The starting design is a nanobody of 117 residues, set against a DUF7668 domain-containing protein from Hymenobacter.

Target: MAAGLFLGYLAIMNQHLSALMTQVVIDLVNGNYQKLVDESQEERQKPEWLEEAVRQYPGKLTQPPAEAFDGMDVYEIDGTHQVLAEFDLWVNNEPSDLTVKVLVYQPYENMRYTVWDLLVM

Starting design: QVQLQESGGGLVQPGGSLRLSCAASGFLSDVRSLRWYRQAPGEEREFVAFIRNKRGRTNYADSVKGRFTISRDNGKNTLYLQMNSLKPEDTAVYFCVAIDANSDYSWGQGTQVTVSS

The two are predicted to dock like this:
């Protein structure tokens, strides 16, 4: 009983985080940097910084397959109601070391986030 | 603070193999990515391979794909680079690198690999 509820909770959490990161990645691929900054809950990034990070990386940013988001790393931030999700973007249809870091706020169903960093990991 | 020390470099003939090791110590829980870079004389540092700490995803520079393998031990405190089918152009100082949660780099001091007939 408790184990079943725990597994259901994790599945719902992972679904929300995957959907959120999928949308962030769509916006990065389409160059919607202002949208990403406008949707961010904290003043961390600027559109021109995101654009420059993408432009400086060799190759073209491409949409990952849906299953790539299952491999995203999620780190709980001690003392907060937040997680840091780290996703390695795809360039020329292959996984890369250009990583987007997205801070996600609880409750996860509200899809509140901040694009935290976009850099080589 | 993460401390890194490379070992296993040396002189090898073309077509040969070497296994580099990197011992990591210090505060390892914040490490997100472990990497090998190399630098030939007069050149800039060049990416070789990485392994992500949590899920172990790996990637390689095109110049080494199929010949080099990055890995780590069960305790996750030693990083390896298995280098097969070595070529003279692989001659370089090889550096172990850790990237932490703040995207700060920690570098080892390097180990020399020389591939010469």
């Amino acid at each position: 009983m408790a184990a079943g509820l725990f597994l259901g909770y994790l599945a719902i959490m992972n679904q929300h985080l995957s959907a959120l990161m999928t949308q962030v990645v769509i916006d990065l691929v389409n160059g919607n940097y202002q949208k990403l900054v406008d949707e961010s809950q904290e003043e961390r990034q600027k559109p021109e910084w995101l654009e420059e990070a993408v432009r400086q990386y060799p190759g073209k940013l491409t949409q990952p397959p849906a299953e790539a988001f299952d491999g995203m790393d999620v780190y709980e931030i001690d003392g907060t109601h937040q997680v840091l999700a780290e996703f390695d973007l795809w360039v020329n249809n292959e996984p890369s070391d250009l990583t987007v870091k997205v801070l996600v706020y609880q409750p996860y169903e509200n899809m509140r986030y901040t694009v935290w960093d976009l850099l080589v990991m | 603070q993460v401390q890194l020390q490379e070992s296993g470099g040396g002189l090898v003939q073309p077509g040969g193999s070497l296994r580099l090791s990197c011992a990591a110590s210090g505060f390892l829980s914040d490490v997100r990515s472990l990497r090998w870079y190399r630098q030939a004389p007069g050149e800039e540092r060049e990416f070789v391979a990485f392994i992500r700490n949590k899920r172990g995803r790996t990637n390689y520079a095109d110049s080494v794909k199929g010949r080099f393998t990055i890995s780590r031990d069960n305790g996750k405190n030693t990083l390896y680079l298995q280098m097969n089918s070595l070529k003279p152009e692989d001659t370089a100082v090889y550096f172990c690198v850790a990237i932490d949660a703040n995207s700060d780099y920690s570098w080892g001091q390097g180990t020399q690999v020389t591939v010469s007939s």

Residues are numbered sequentially along each chain, without an antibody numbering scheme. All structures and effects on binding are computed, and none has been tested experimentally.

The binder lays basic side chains across an acidic stretch of the target's strands and loops. From CDR1, R32 pairs with the target's E86 and R35 with its D97. From CDR2, R52, R55 and R57 reach the target's D73, E86 and D88, while framework K65 meets its E94. CDR3 sets I99 against the target's terminal M121, with A101 and S103 hydrogen-bonded to the target's K101.

What happens when the binder takes R35K in CDR1 and N59H in CDR2? The variant comes out ahead in the prediction, and both mutations are carried forward. K35 keeps arginine's salt bridge to the target's D97 and hydrogen bond to the M121 backbone. H59 keeps asparagine's bond to the target's P95 backbone and also rests its ring against P95 and S96. Elsewhere, the binder's R32 settles against the target's E86, and its Y105 bonds to the V120 backbone. The added packing may help, but neither mutation can be credited alone.

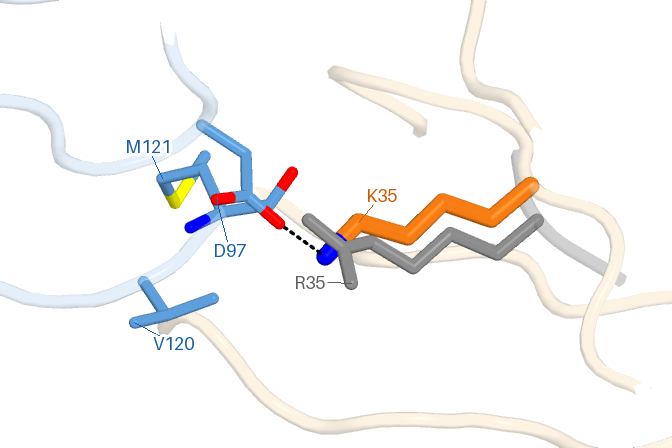
R35K beside the target's D97, V120 and M121, with the old side chain gray, the new one orange and target residues blue. These views use one predicted model apiece and draw its polar contacts as dashes; the text counts only contacts that most of the models share.

How does S103T/Y105I, in CDR3, compare with the best design so far? It falls far behind in the prediction, with no reliable placement on the target. S103 had bonded to the target's K101 and touched L119, while Y105 had bonded to the V120 backbone. Both replacements branch close to the main chain and might crowd this edge, though their effects cannot be separated here.

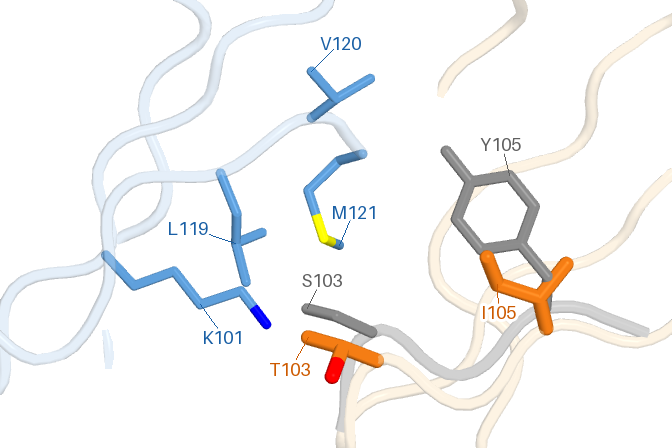
S103T/Y105I laid onto the earlier pose, near the target's K101, L119, V120 and M121.

And Y105V on its own? The prediction puts it about level, so the best design so far stands. Valine gives up the bond to the target's V120 and finds no lasting contact. The binder's S103 also leaves L119, and its R32 comes near the target's similarly charged K101. Tyrosine's bond appears dispensable.

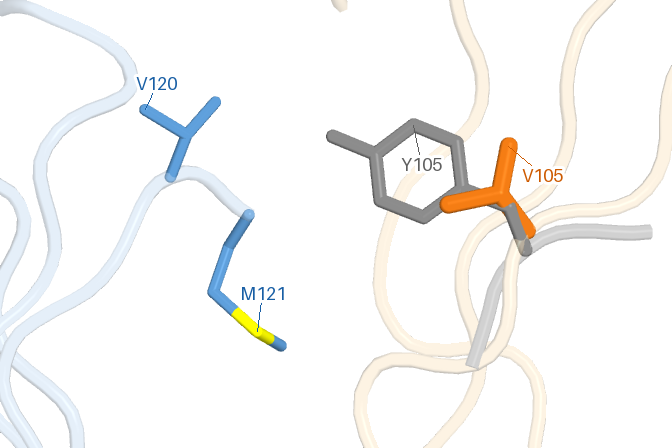
Y105V near the target's V120 and M121.

What does R32K do in CDR1? This variant lands far behind in the prediction. Arginine had lain against the target's Y75, E86 and M121 while forming a salt bridge with E86; with lysine, no convincing complex emerges. The charge is unchanged, so arginine's longer reach and flat guanidinium group probably matter.

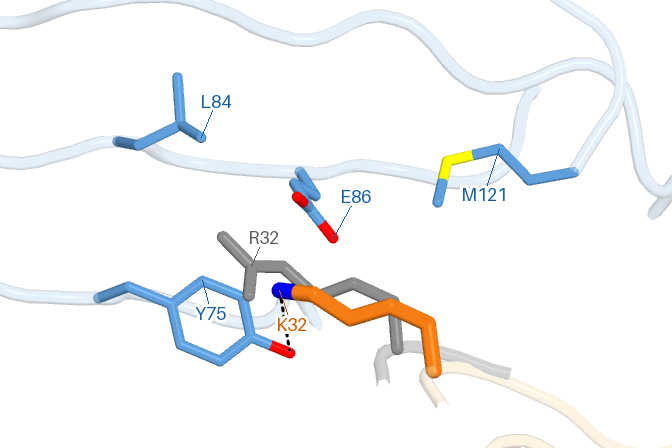
R32K with the target's Y75, L84, E86 and M121.

How does Y105R fare in CDR3? It comes out ahead in the prediction and becomes the best design so far. Arginine bonds to the target's V120 backbone, as tyrosine did. Meanwhile the binder's S33 loses its bond to the M121 backbone, and R32 sits near the target's K101. These contacts do not explain the gain, although extra positive charge may suit an acidic target.

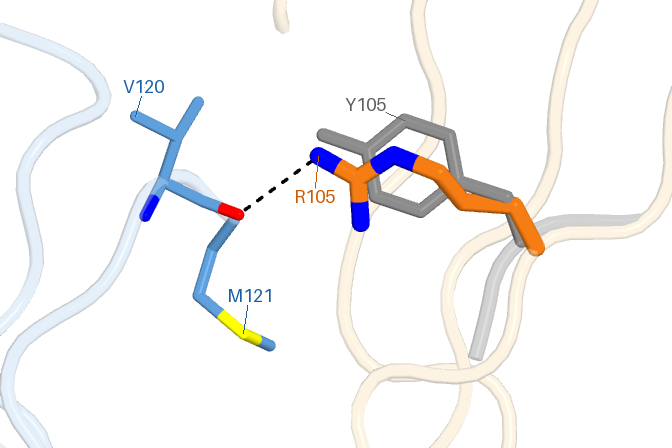
Y105R beside the target's V120 and M121.

What follows from R55L/R57E in CDR2? The prediction leaves the pair far behind. Both arginines had bonded to the target's G71 backbone, with R55 lying against G71 and D73, and R57 forming salt bridges to D73 and D88. Leucine and glutamate merely touch G71, and the binder's R52 loses its bond to the target's T99. Removing positive charge and adding a carboxylate beside an acidic patch is the likely cost, though each mutation's share is unknown.

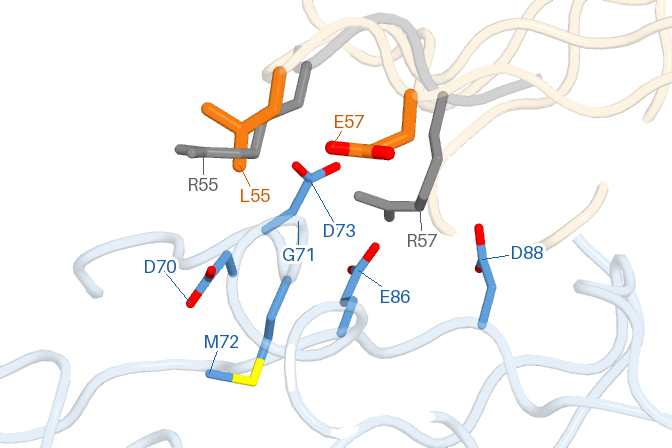
R55L/R57E facing the target's D70, G71, M72, D73, E86 and D88.

Where does R32N/R57K, spanning CDR1 and CDR2, end up? Far behind in the prediction, and without a dependable pose. Asparagine is too short and uncharged to reproduce R32's salt bridge with the target's E86. Lysine keeps the charge R57 offered to D73 and D88, but has fewer hydrogen-bond donors. Since changing R32 alone has already proved costly, this says little about K57.

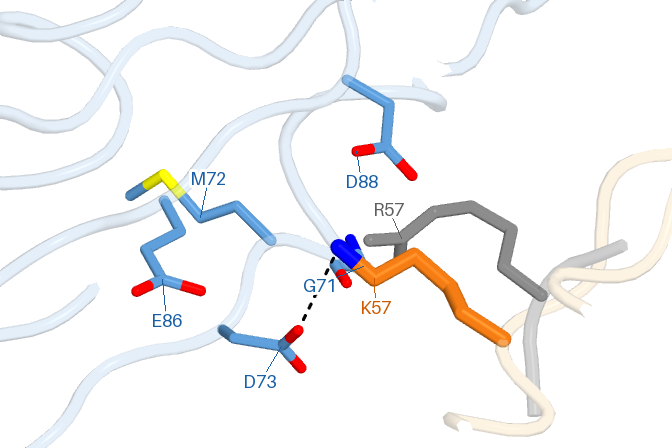
R57K with the target's G71, M72, D73, E86 and D88.

What about R32H? It too comes out far behind in the prediction. Histidine hydrogen-bonds to the target's E86 and touches M121, but the salt bridge and the packing against Y75 and E86 are gone. The binder's R57 gains contact with D88 without making up the difference. A short, mostly neutral ring seems unable to replace arginine here.

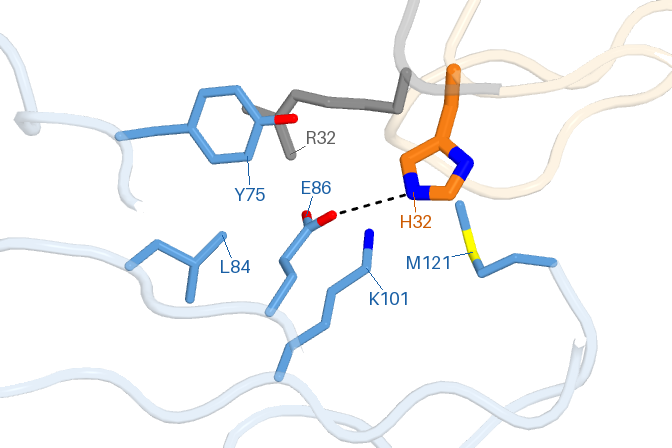
R32H among the target's Y75, L84, E86, K101 and M121.

What is the effect of A101I in the binder's CDR3? The variant trails in the prediction. Like alanine, isoleucine bonds to the target's K101 through its own backbone, and the larger side chain gains no contact. The binder's R32 is no longer near that lysine, which should if anything help. The contacts leave the loss unexplained, though an exposed hydrophobic group may be unfavorable.

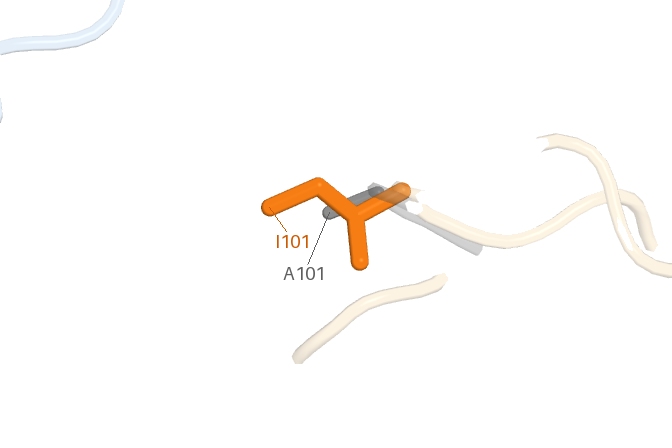
A101I, with no target residue close enough to be drawn.

How does S103L, also in CDR3, turn out? The prediction places it far behind, and the binder finds no trustworthy position. Serine had bonded to the target's K101 while fitting against L119. Leucine has no hydroxyl and needs more room. Together with the variant containing threonine, which does have a hydroxyl, this suggests that small size matters here.

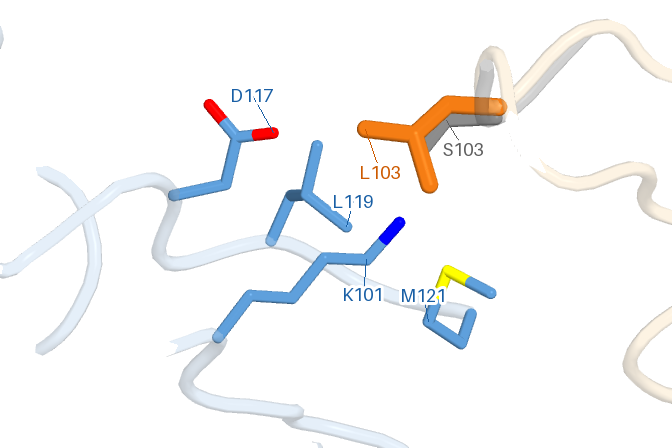
S103L laid onto the earlier pose, near the target's K101, D117, L119 and M121.

What comes of R32L/K54N, in CDR1 and CDR2? This combination finishes far behind in the prediction, with its placement uncertain. Leucine cannot form R32's salt bridge to the target's E86. K54 had lain along the target's D73 and Y75 and bonded to the V74 backbone. Losing R32 could account for the whole result, so asparagine at 54 remains unjudged.

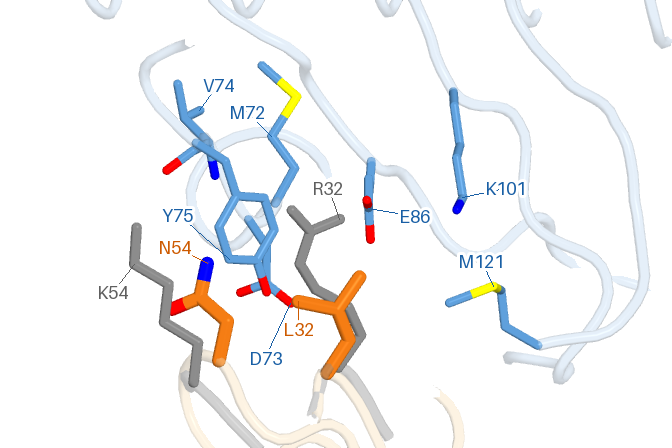
R32L/K54N laid onto the earlier pose, with the target's M72, D73, V74, Y75, E86, K101 and M121.

What if K35R restores the original CDR1 residue? It comes out behind in the prediction, so lysine stays. Arginine makes the same salt bridge to the target's D97 and bond to the M121 backbone, and adds packing against M121, while the binder's R57 gains contact with D88. The contacts do not account for the drop. The reversal does suggest that lysine contributed to the earlier gain from R35K/N59H.

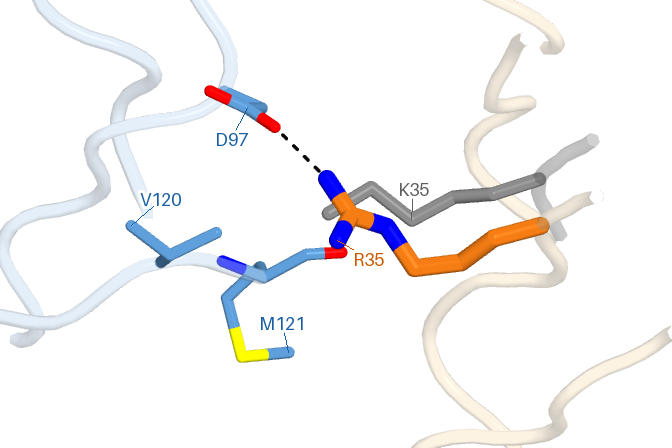
K35R beside the target's D97, V120 and M121.

How does the design respond to R52H in CDR2? It slips behind in the prediction and adopts a different pose. Arginine had formed salt bridges with the target's D73, E86 and D88 and bonded to T99. Histidine instead rests against D88, D97 and M121. That packing apparently cannot replace a positive charge amid the acidic cluster.

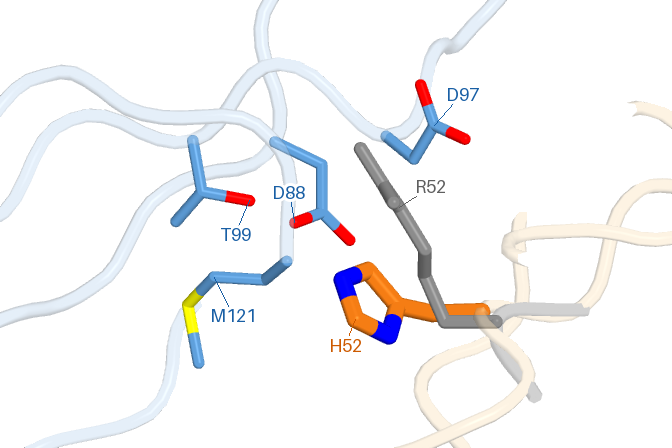
R52H, with the old binder laid onto the new pose, near the target's D88, D97, T99 and M121.

And R52Y at the same position? Tyrosine comes out far behind in the prediction and yields no credible pose. Its hydroxyl can donate a hydrogen bond, but it cannot reproduce arginine's salt bridges to the target's D73, E86 and D88. Both ring substitutions point to a need for charge, and the bulkier tyrosine may also be harder to accommodate.

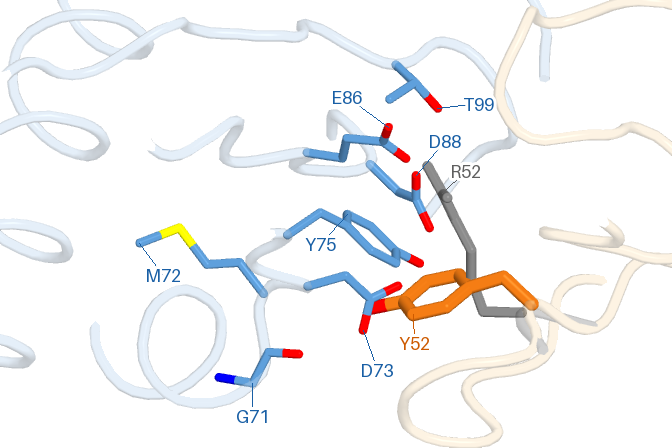
R52Y laid onto the earlier pose, with the target's G71, M72, D73, Y75, E86, D88 and T99.

What does I99V do in CDR3? The variant moves ahead in the prediction, and the mutation is kept. Valine, one carbon smaller, lies against the target's M121 just as isoleucine did, while the binder's K35 loses packing against D97 but retains its salt bridge. The contacts show no clear cause; M121 may simply fit more comfortably against the smaller side chain.

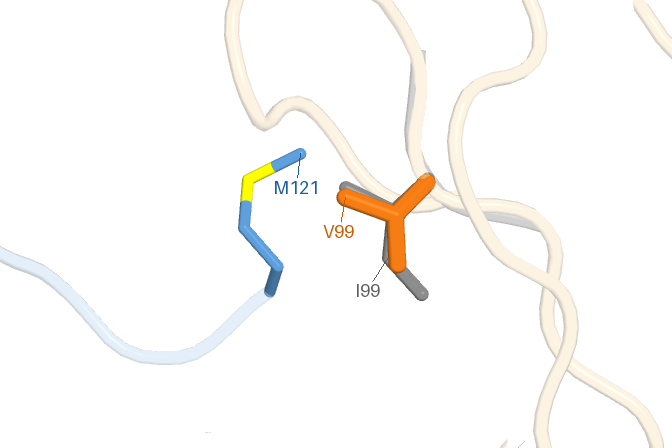
I99V against the target's M121.

How does K54S in CDR2 compare? It comes out ahead in the prediction and is adopted. Lysine's packing along the target's D73 and Y75 and its bond to the V74 backbone give way to a hydrogen bond from serine to D73. The binder's H59 shifts its packing from P95 to D97. Like charges also separate: binder R32 from target K101, and binder D62 from target E94. The short, direct bond and reduced repulsion may both contribute.

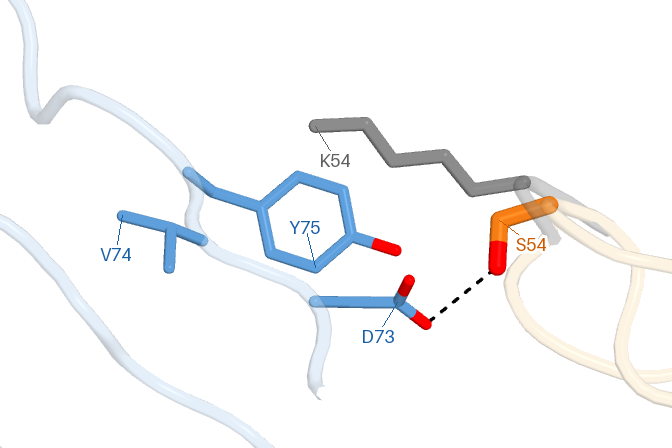
K54S beside the target's D73, V74 and Y75.

The best design overall carries R35K/K54S/N59H/I99V/Y105R. It comes out far ahead of the starting design in the prediction, with a confidently modeled interface.

Final design: QVQLQESGGGLVQPGGSLRLSCAASGFLSDVRSLKWYRQAPGEEREFVAFIRNSRGRTHYADSVKGRFTISRDNGKNTLYLQMNSLKPEDTAVYFCVAVDANSDRSWGQGTQVTVSS

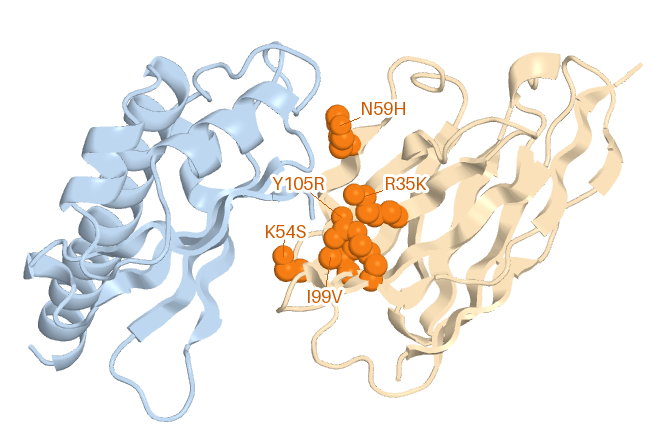
The final complex, with the target pale blue, the binder pale orange and side chains that differ from the start as orange spheres.

For this target, the predictions favor a binder that meets the acidic D73, E86 and D88 with arginines. The evidence is strongest for R32, which also packs against the target's Y75 and M121, and for R52. R55 and R57 are supported as a pair. Positive charge is not interchangeable, however: binder position 32 prefers arginine, whereas 35, facing the target's D97, prefers lysine.

Around these anchors, the predictions favor small binder residues: serine at 54 to bond with the target's D73, valine at 99 against M121, alanine at 101, and serine at 103 between the target's K101 and L119. Arginine suits 105, by the V120 backbone. The binder's H59, F50 and K65 cover the target's E94 to D97 loop, though none is varied alone. The changes to avoid are replacing R32 or R52, trading R55 and R57 for hydrophobic and acidic residues, and adding hydrophobic bulk at 101 or 103.